Mutations in a nanobody designed against a Bifidobacterium WGR domain-containing protein

The target was a WGR domain-containing protein from Bifidobacterium.

Target sequence, possibly a single domain of the protein: MAILKHTYKVTIIRTGIGYDIFINEFATDGTRREYERRHHTWALTSHGADRAAQRLISRIKRQNQRDEHPREYTIE

Starting nanobody, numbered sequentially along the chain: QLQLQESGPGLVKPSETLSLTCTVSGGPPISDYYLYSWIRQPPGKGLEWIGHIVPNLGIRYNPSLKNRVTISVDTSKNQFSLKLSSVTAADTAVYYCARLDYENPSDYSRGQGTLVTVSS

Predicted structure:
């Protein structure tokens, strides 16, 4: 069974007002890149941007865990 | 080579909607690899950020413009647009469109700008 390794590149840029946060998500099975996804959020302050980035990464990780581990049920 | 060109009416009546289009040519087409902005400079004042769009990812507007702003993209025409509603004389400015590579921020390009005058 292939297990995907996820890596994340976080870019935080001061823009017009506040900060834009970009997360490039890369997944690989160890031999080749399976996909690249881009995610975006924003915050008004630099500290807020760090926290927003962490929250978004946590959300992405939870979604990946759900998607890569199919749920199985036994109904009697 | 990349070119950003603003176009639209140079004169707009008070209470009407200012509408501008930025045509992107000579470089990569509009995509979510870039952040596309509208900026303006009123006479004798500094640059003011109006808003920006990252196609399919997000849009942000300057809250001081009181929700009068709409930014949109037409990928088939390789254009992005600004609509600013209910204009007054305070909206008279040189308007610029711009593109930023958010992974390589030194790659920033701005159009030459277009003057929009709000006058009765």
């Amino acid at each position: 069974m292939a297990i995907l390794k996820h890596t994340y590149k976080v870019t935080i840029i001061r823009t017009g007002i506040g900060y834009d946060i970009f997360i490039n998500e890369f997944a690989t099975d160890g031999t080749r890149r399976e996909y690249e996804r881009r995610h975006h959020t924003w915050a008004l302050t630099s500290h807020g941007a760090d926290r927003a980035a962490q929250r978004l990464i946590s959300r992405i990780k939870r979604q990946n865990q759900r998607d890569e581990h199919p749920r199985e049920y036994t109904i009697e | 080579q990349l070119q950003l060109q603003e176009s639209g009416p140079g004169l707009v009546k008070p209470s009407e909607t200012l509408s501008l289009t930025c045509t992107v040519s000579g470089g990569p087409p509009i995509s979510d690899y870039y952040l596309y902005s509208w900026i303006r400079q009123p006479p004798g004042k500094g640059l003011e950020w109006i808003g920006h769009i990252v196609p399919n990812l997000g849009i942000r507007y300057n809250p001081s413009l009181k929700n009068r702003v709409t930014i949109s993209v037409d990928t088939s025409k390789n254009q992005f647009s600004l609509k600013l509603s209910s204009v007054t004389a305070a909206d008279t400015a040189v308007y610029y469109c711009a593109r930023l590579d958010y992974e390589n921020p030194s790659d920033y390009s701005r159009g030459q700008g277009t003057l929009v005058t709000v006058s009765s």

All structures and outcomes described here were computational predictions, and none was tested experimentally.

1. The first mutant carried L57I and Y102P. In the starting binder, which was the initial parent, Leu57 in CDR2 lay against target Arg38 and His40, and Tyr102 in CDR3 against target Ile13 and Phe22. Under these mutations, predicted affinity dropped sharply. No reliable binding mode emerged. Proline may have distorted CDR3, although its effect could not be separated from that of L57I.

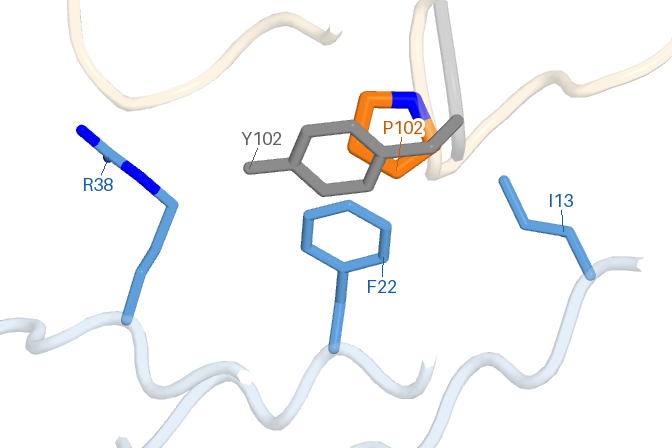
Y102P is shown with the old side chain in gray, the new one in orange, and target Ile13, Phe22 and Arg38 in blue. These views use one predicted model apiece and draw its polar contacts as dashes; some don't hold up in repeat predictions, and the text doesn't count them.

2. V54F and G58L changed two CDR2 residues: Val54, which rested on target Phe22, and Gly58, which grazed target His40. With both introduced, modelled affinity fell far below that of the parent. The binder could not be placed confidently, perhaps because one or both larger side chains lacked room.

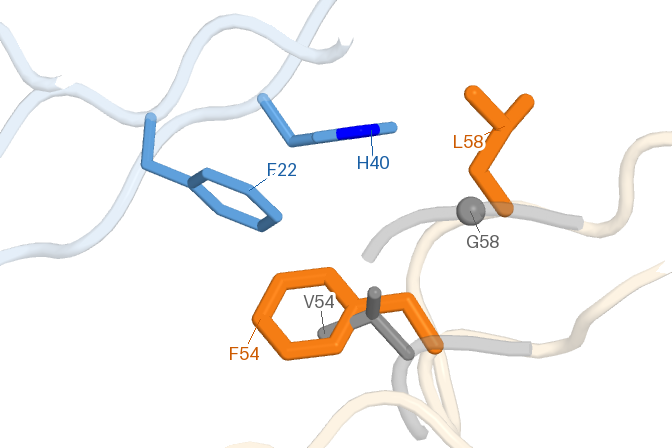
V54F and G58L are shown with target Phe22 and His40.

3. V54W and L57W replaced the CDR2 valine on target Phe22 and the leucine on target Arg38 and His40. The sequence containing them was predicted to bind much more loosely. Its contacts were uncertain, but two bulky indole rings may have overcrowded a surface that accommodated aliphatic side chains.

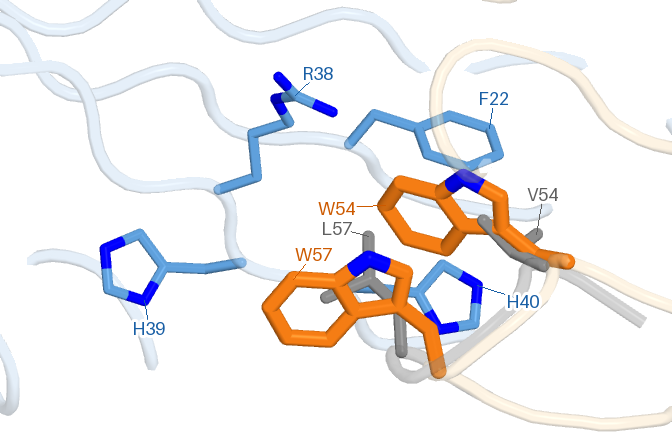
V54W and L57W are shown with target Phe22, Arg38, His39 and His40.

4. Y33Q was paired with V54M. Binder Tyr33, in CDR1, lay against target Arg38 and hydrogen-bonded to it, while binder Val54 met target Phe22. Under this pair, predicted affinity held about steady, and the parent was kept. Gln33 made no lasting contact, but Met54 reached target His40 as well as Phe22, and binder Tyr102 gained a hydrogen bond to target Arg38. The gains may have offset the loss.

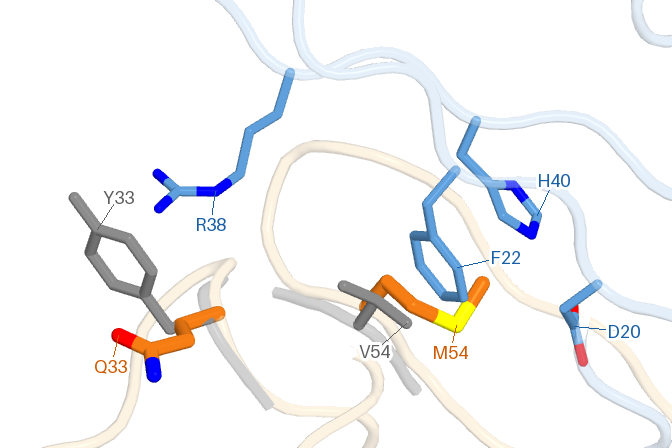
V54M and Y33Q are shown with target Asp20, Phe22, Arg38 and His40.

5. L57E and L100I altered binder Leu57, which contacted target Arg38 and His40, and Leu100 in CDR3, which brushed target Ile13. With these introduced, computed affinity fell steeply, and no dependable complex was obtained. Although glutamate could in principle pair with arginine, the result suggested that a charge was a poor replacement for leucine's packing. L100I may also have contributed.

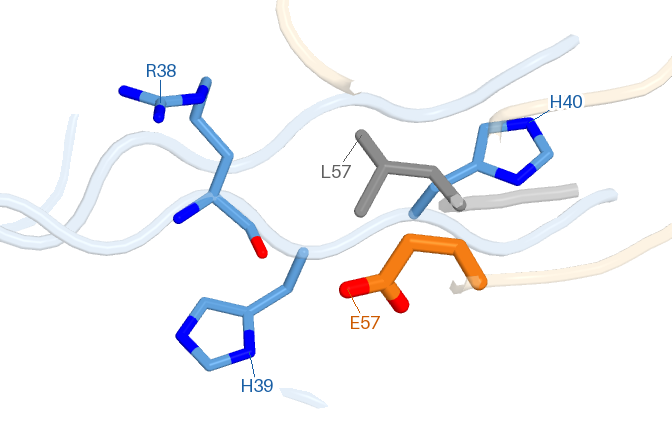
L57E is shown with target Arg38, His39 and His40.

6. D32G was combined with V54I. Asp32 in CDR1 packed against target Arg38 and formed a salt bridge with it, and binder Val54 sat on target Phe22. The sequence containing both was predicted to bind more tightly and became the parent. Gly32 hydrogen-bonded to target Arg38 through its backbone, and Ile54 covered target Phe22 and His40. Binder Tyr33 lost its hydrogen bond to target Arg38, and binder Tyr102 its packing on target Ile13. Isoleucine's extra carbon plausibly filled the interface better, but neither mutation was tested alone.

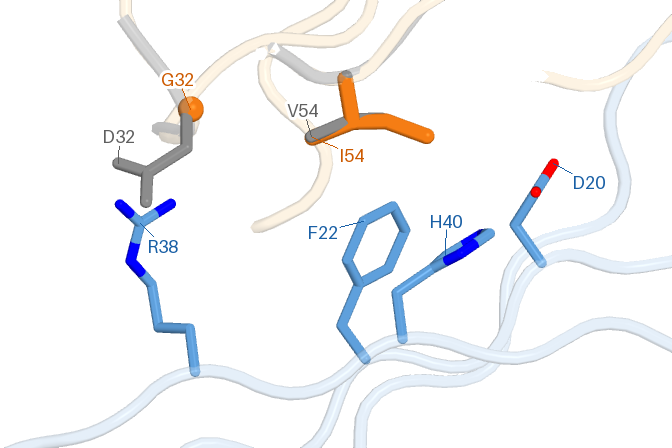
V54I and D32G are shown with target Asp20, Phe22, Arg38 and His40.

7. Y33H and G58Y were made in the new parent, whose Tyr33 leaned on target Arg38 and whose Gly58 lightly touched target His40. Under these mutations, predicted affinity went down greatly. The binder's placement was unresolved. Because loss of Tyr33 had been tolerated in mutant 4, crowding or backbone strain at position 58 seemed the likelier cause.

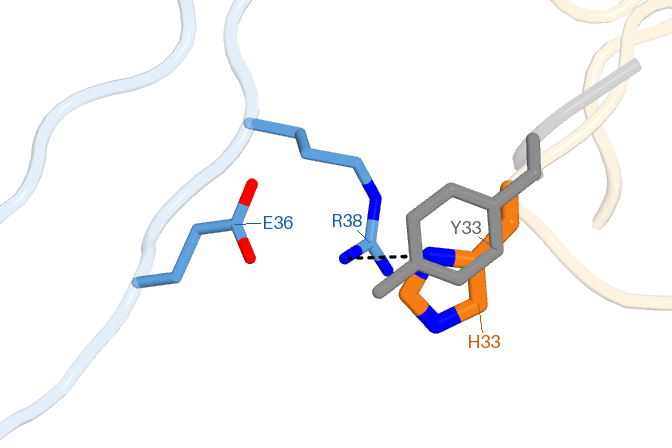
Y33H is shown with target Glu36 and Arg38.

8. G32D reverted the glycine whose backbone bonded to target Arg38, and R60N replaced Arg60 in CDR2. On the target, that arginine formed a salt bridge with Asp20, hydrogen-bonded to Thr15 and the Ile17 backbone, and lay against Trp42. With both introduced, modelled affinity fell sharply. No credible arrangement was found. Asparagine, short and neutral, probably could not sustain the network, and the reversion may have added to the loss.

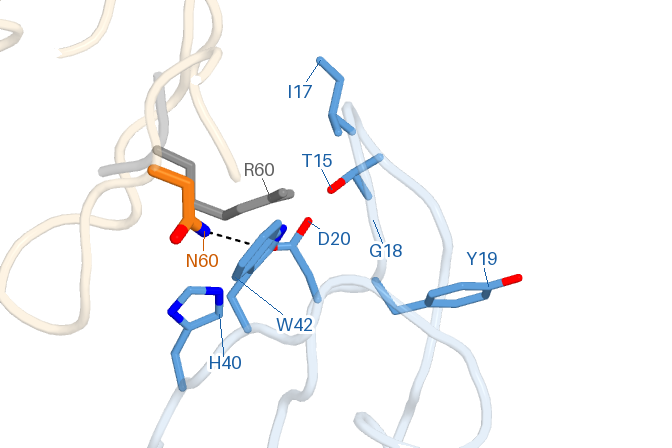
R60N is shown with target Thr15, Ile17, Asp20 and Trp42.

9. R60I and E103S replaced the same arginine and Glu103 in CDR3, which hydrogen-bonded to target Asn24. The sequence containing them was predicted to bind far more loosely. Ile60 rested on target His40 and Trp42 but made none of arginine's polar interactions, and Ser103 had no persistent contact. Nonpolar packing apparently could not make up for the lost salt bridge and hydrogen bonds.

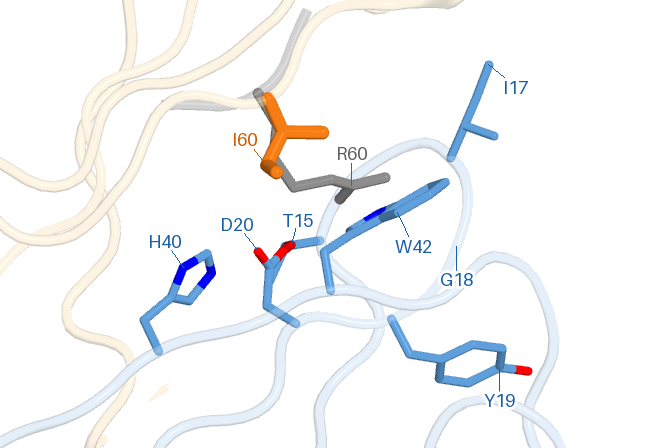
R60I is shown with target Thr15, Ile17, Asp20, His40 and Trp42.

10. L35K and P105L changed two residues in only marginal contact with the target: Leu35 in CDR1, near target Thr15, Asp20 and Phe22, and Pro105 in CDR3, near target Ile13. Under this pair, computed affinity declined steeply, leaving no well-defined complex. Burying a lysine beside target Phe22, or removing proline's restraint on CDR3, could have been responsible.

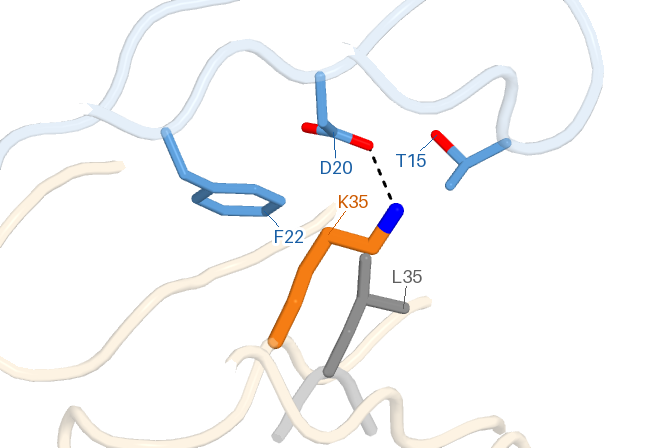
L35K is shown with target Thr15, Asp20 and Phe22.

11. R60F and Y102V replaced the binder arginine paired with target Asp20 and the tyrosine that, in this parent, lay on target Phe22 and hydrogen-bonded to target Arg38. With these introduced, predicted affinity fell greatly. New contacts could not be assigned. Neither new side chain could form hydrogen bonds, and the other position 60 mutants pointed to loss of the arginine as a likely cause.

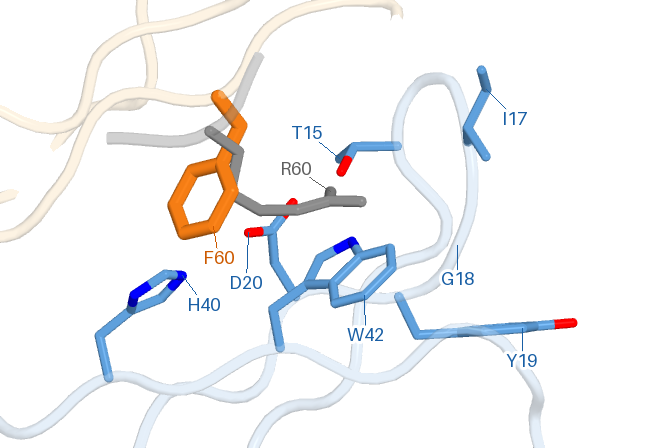
R60F is shown with target Thr15, Ile17, Asp20 and Trp42.

12. H52R and L57H both lay in CDR2, where His52 hydrogen-bonded to target Asp20 and Leu57 covered target Arg38 and His40. The sequence containing them was expected to bind much more weakly. Its orientation on the target was uncertain. Arg52 may have crowded or repelled binder Arg60, which already engaged target Asp20, while the more polar His57 may have packed less well than leucine.

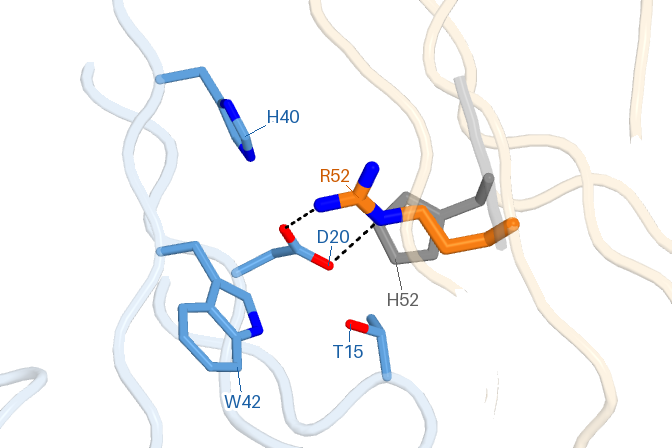
H52R is shown with target Thr15, Asp20, His40 and Trp42.

13. L35V was paired with Y102I. Binder Leu35 skimmed target Thr15, Asp20 and Phe22, while binder Tyr102 met target Phe22 and hydrogen-bonded to target Arg38. Under these mutations, predicted affinity went up, and this mutant became the parent. Ile102 gave up the hydrogen bond but packed against both Ile13 and Phe22 of the target, whereas Val35 only grazed Phe22. An aliphatic side chain probably suited this hydrophobic patch, though the smaller residue at position 35 may also have helped.

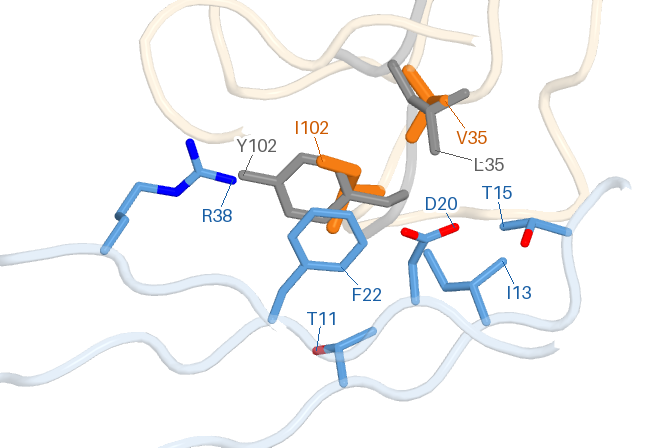
Y102I and L35V are shown with target Ile13, Thr15, Asp20, Phe22 and Arg38.

14. G58R and P105G were made in this parent, whose Gly58 just reached target His40 and whose Pro105 now rested on target Ile13. With both introduced, modelled affinity dropped sharply. No trustworthy binding mode remained. Gly105 may have loosened CDR3 and given up nonpolar contact, while Arg58 may have been too bulky, as suspected for leucine and tyrosine there.

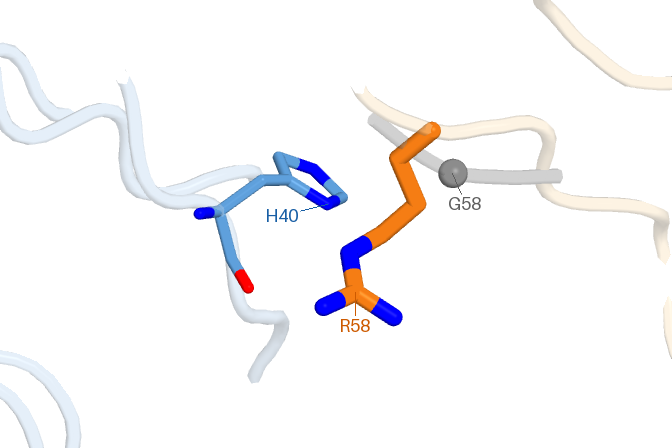
G58R is shown with target His40.

15. R60K and E103Q altered binder Arg60, still engaged with target Thr15, Ile17, Asp20 and Trp42, and binder Glu103, now in a salt bridge with target Lys9. The sequence containing them was predicted to bind far less tightly. Lys60 kept only the contact with target Trp42, and Gln103 scarcely reached target Lys9 and Asn24. Positive charge alone seemed unable to replace arginine's branched guanidinium group, although the lost Glu103 salt bridge could also have mattered.

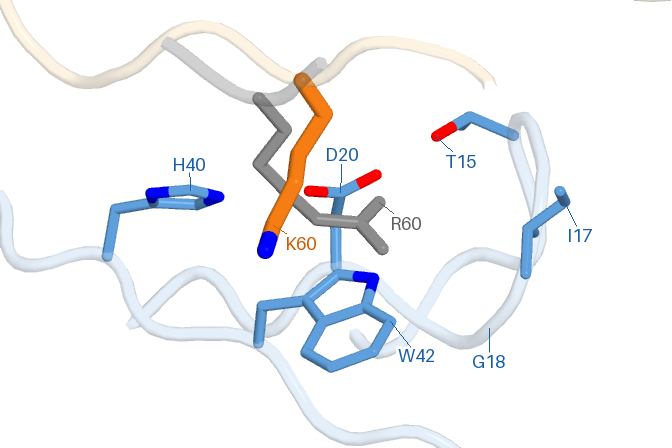
R60K is shown with target Thr15, Ile17, Asp20 and Trp42.

16. Y33Q and R60L replaced the binder tyrosine on target Arg38 and the arginine linking target Thr15, Ile17 and Asp20. Under this pair, computed affinity went down steeply, and the interface could not be defined. Y33Q had been tolerated in mutant 4, so leucine's inability to form polar interactions was the more probable cause.

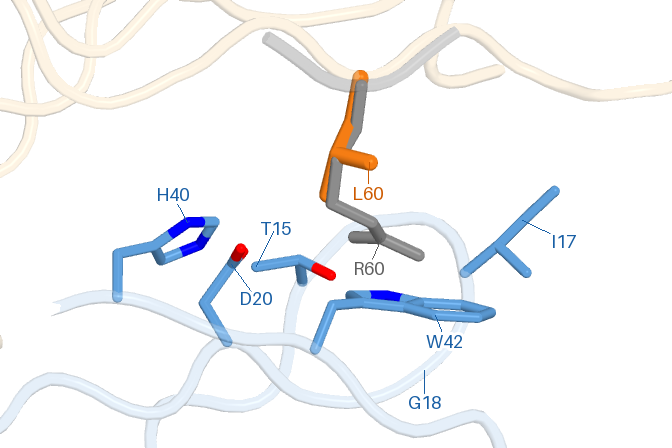
R60L is shown with target Thr15, Ile17, Asp20 and Trp42.

17. Y33E and H52S changed binder Tyr33, which lay along target Arg38, and binder His52, which contacted target Thr15 and hydrogen-bonded to target Asp20. With these introduced, predicted affinity fell greatly. Glu33 merely brushed target Arg38, without a salt bridge, and Ser52 kept only a faint contact with target Thr15. Binder Val35 settled onto target Phe22, but framework Asn62 lost its packing against target Ile17. The smaller side chains probably left the interface underfilled.

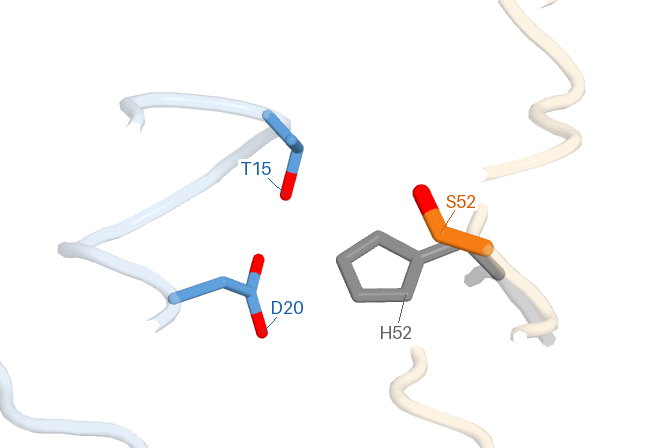
H52S is shown with target Thr15 and Asp20.

18. L57D and R60V replaced binder Leu57, which now spanned target Phe22, Arg38, His39 and His40, and the arginine paired with target Asp20. The sequence containing both was expected to bind much more loosely. The binder had no convincing placement, plausibly because the two shorter side chains removed a broad packing contact and a polar network together.

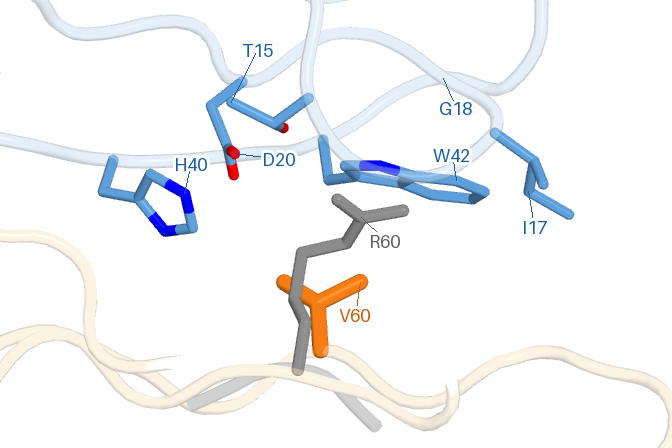
R60V is shown with target Thr15, Ile17, Asp20 and Trp42.

19. H52R and I54N altered binder His52, on target Thr15 and Asp20, and binder Ile54, on target Phe22 and His40. Under these mutations, predicted affinity dropped far below that of the parent. The new contacts were undetermined. Arg52 may again have been too large, and polar Asn54 was probably a poor partner for the phenyl ring of target Phe22.

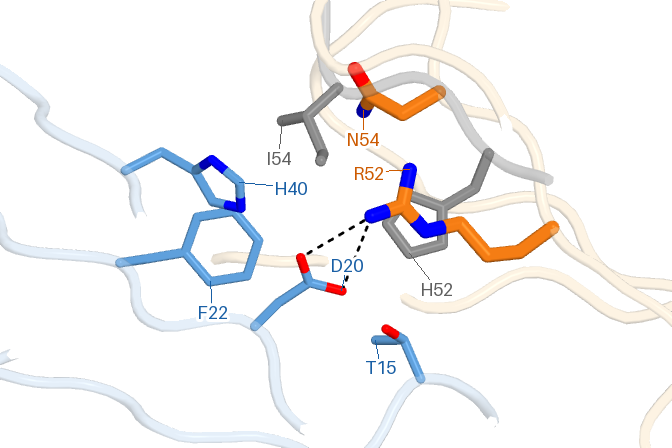
H52R and I54N are shown with target Thr15, Asp20, Phe22 and His40.

The best design overall was mutant 13, which carried D32G, L35V, V54I and Y102I. It was predicted to bind far more tightly than the starting nanobody, and its interface was modelled with moderate confidence.

Final sequence: QLQLQESGPGLVKPSETLSLTCTVSGGPPISGYYVYSWIRQPPGKGLEWIGHIIPNLGIRYNPSLKNRVTISVDTSKNQFSLKLSSVTAADTAVYYCARLDIENPSDYSRGQGTLVTVSS

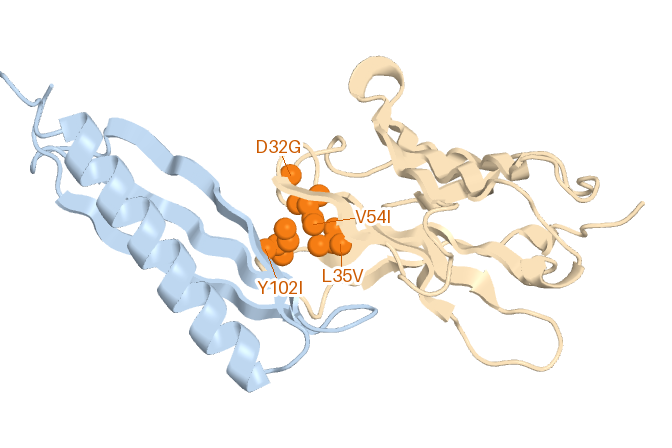
The final complex is shown with the target in pale blue, the binder in pale orange, and the side chains that differ from the start as orange spheres.

The predictions favored a binder with a polar anchor in CDR2. Arg60 engaged target Thr15, Ile17, Asp20 and Trp42, and His52 supported it at Thr15 and Asp20. Every mutant that replaced either fared far worse, although each also carried a second mutation. Beside this anchor, medium-sized aliphatic side chains were favored: Ile54 on target Phe22 and His40, Leu57 on target Phe22 and Arg38 through His40, and Ile102 on target Ile13 and Phe22. Binder Leu100 and Pro105 added packing on target Ile13, Glu103 paired with target Lys9, and framework Trp49 and Asn62 met the target loop around Ile17. Target Arg38 was held by binder Tyr33 and the Gly32 backbone, with no apparent need for an acidic partner. As far as paired mutations could show, the changes to avoid were large aromatics or asparagine at binder position 54, acidic or aromatic residues at 57, bulky replacements for Gly58, lysine at 35, proline at 102, loss of Pro105, and any tested substitute for Arg60, even lysine.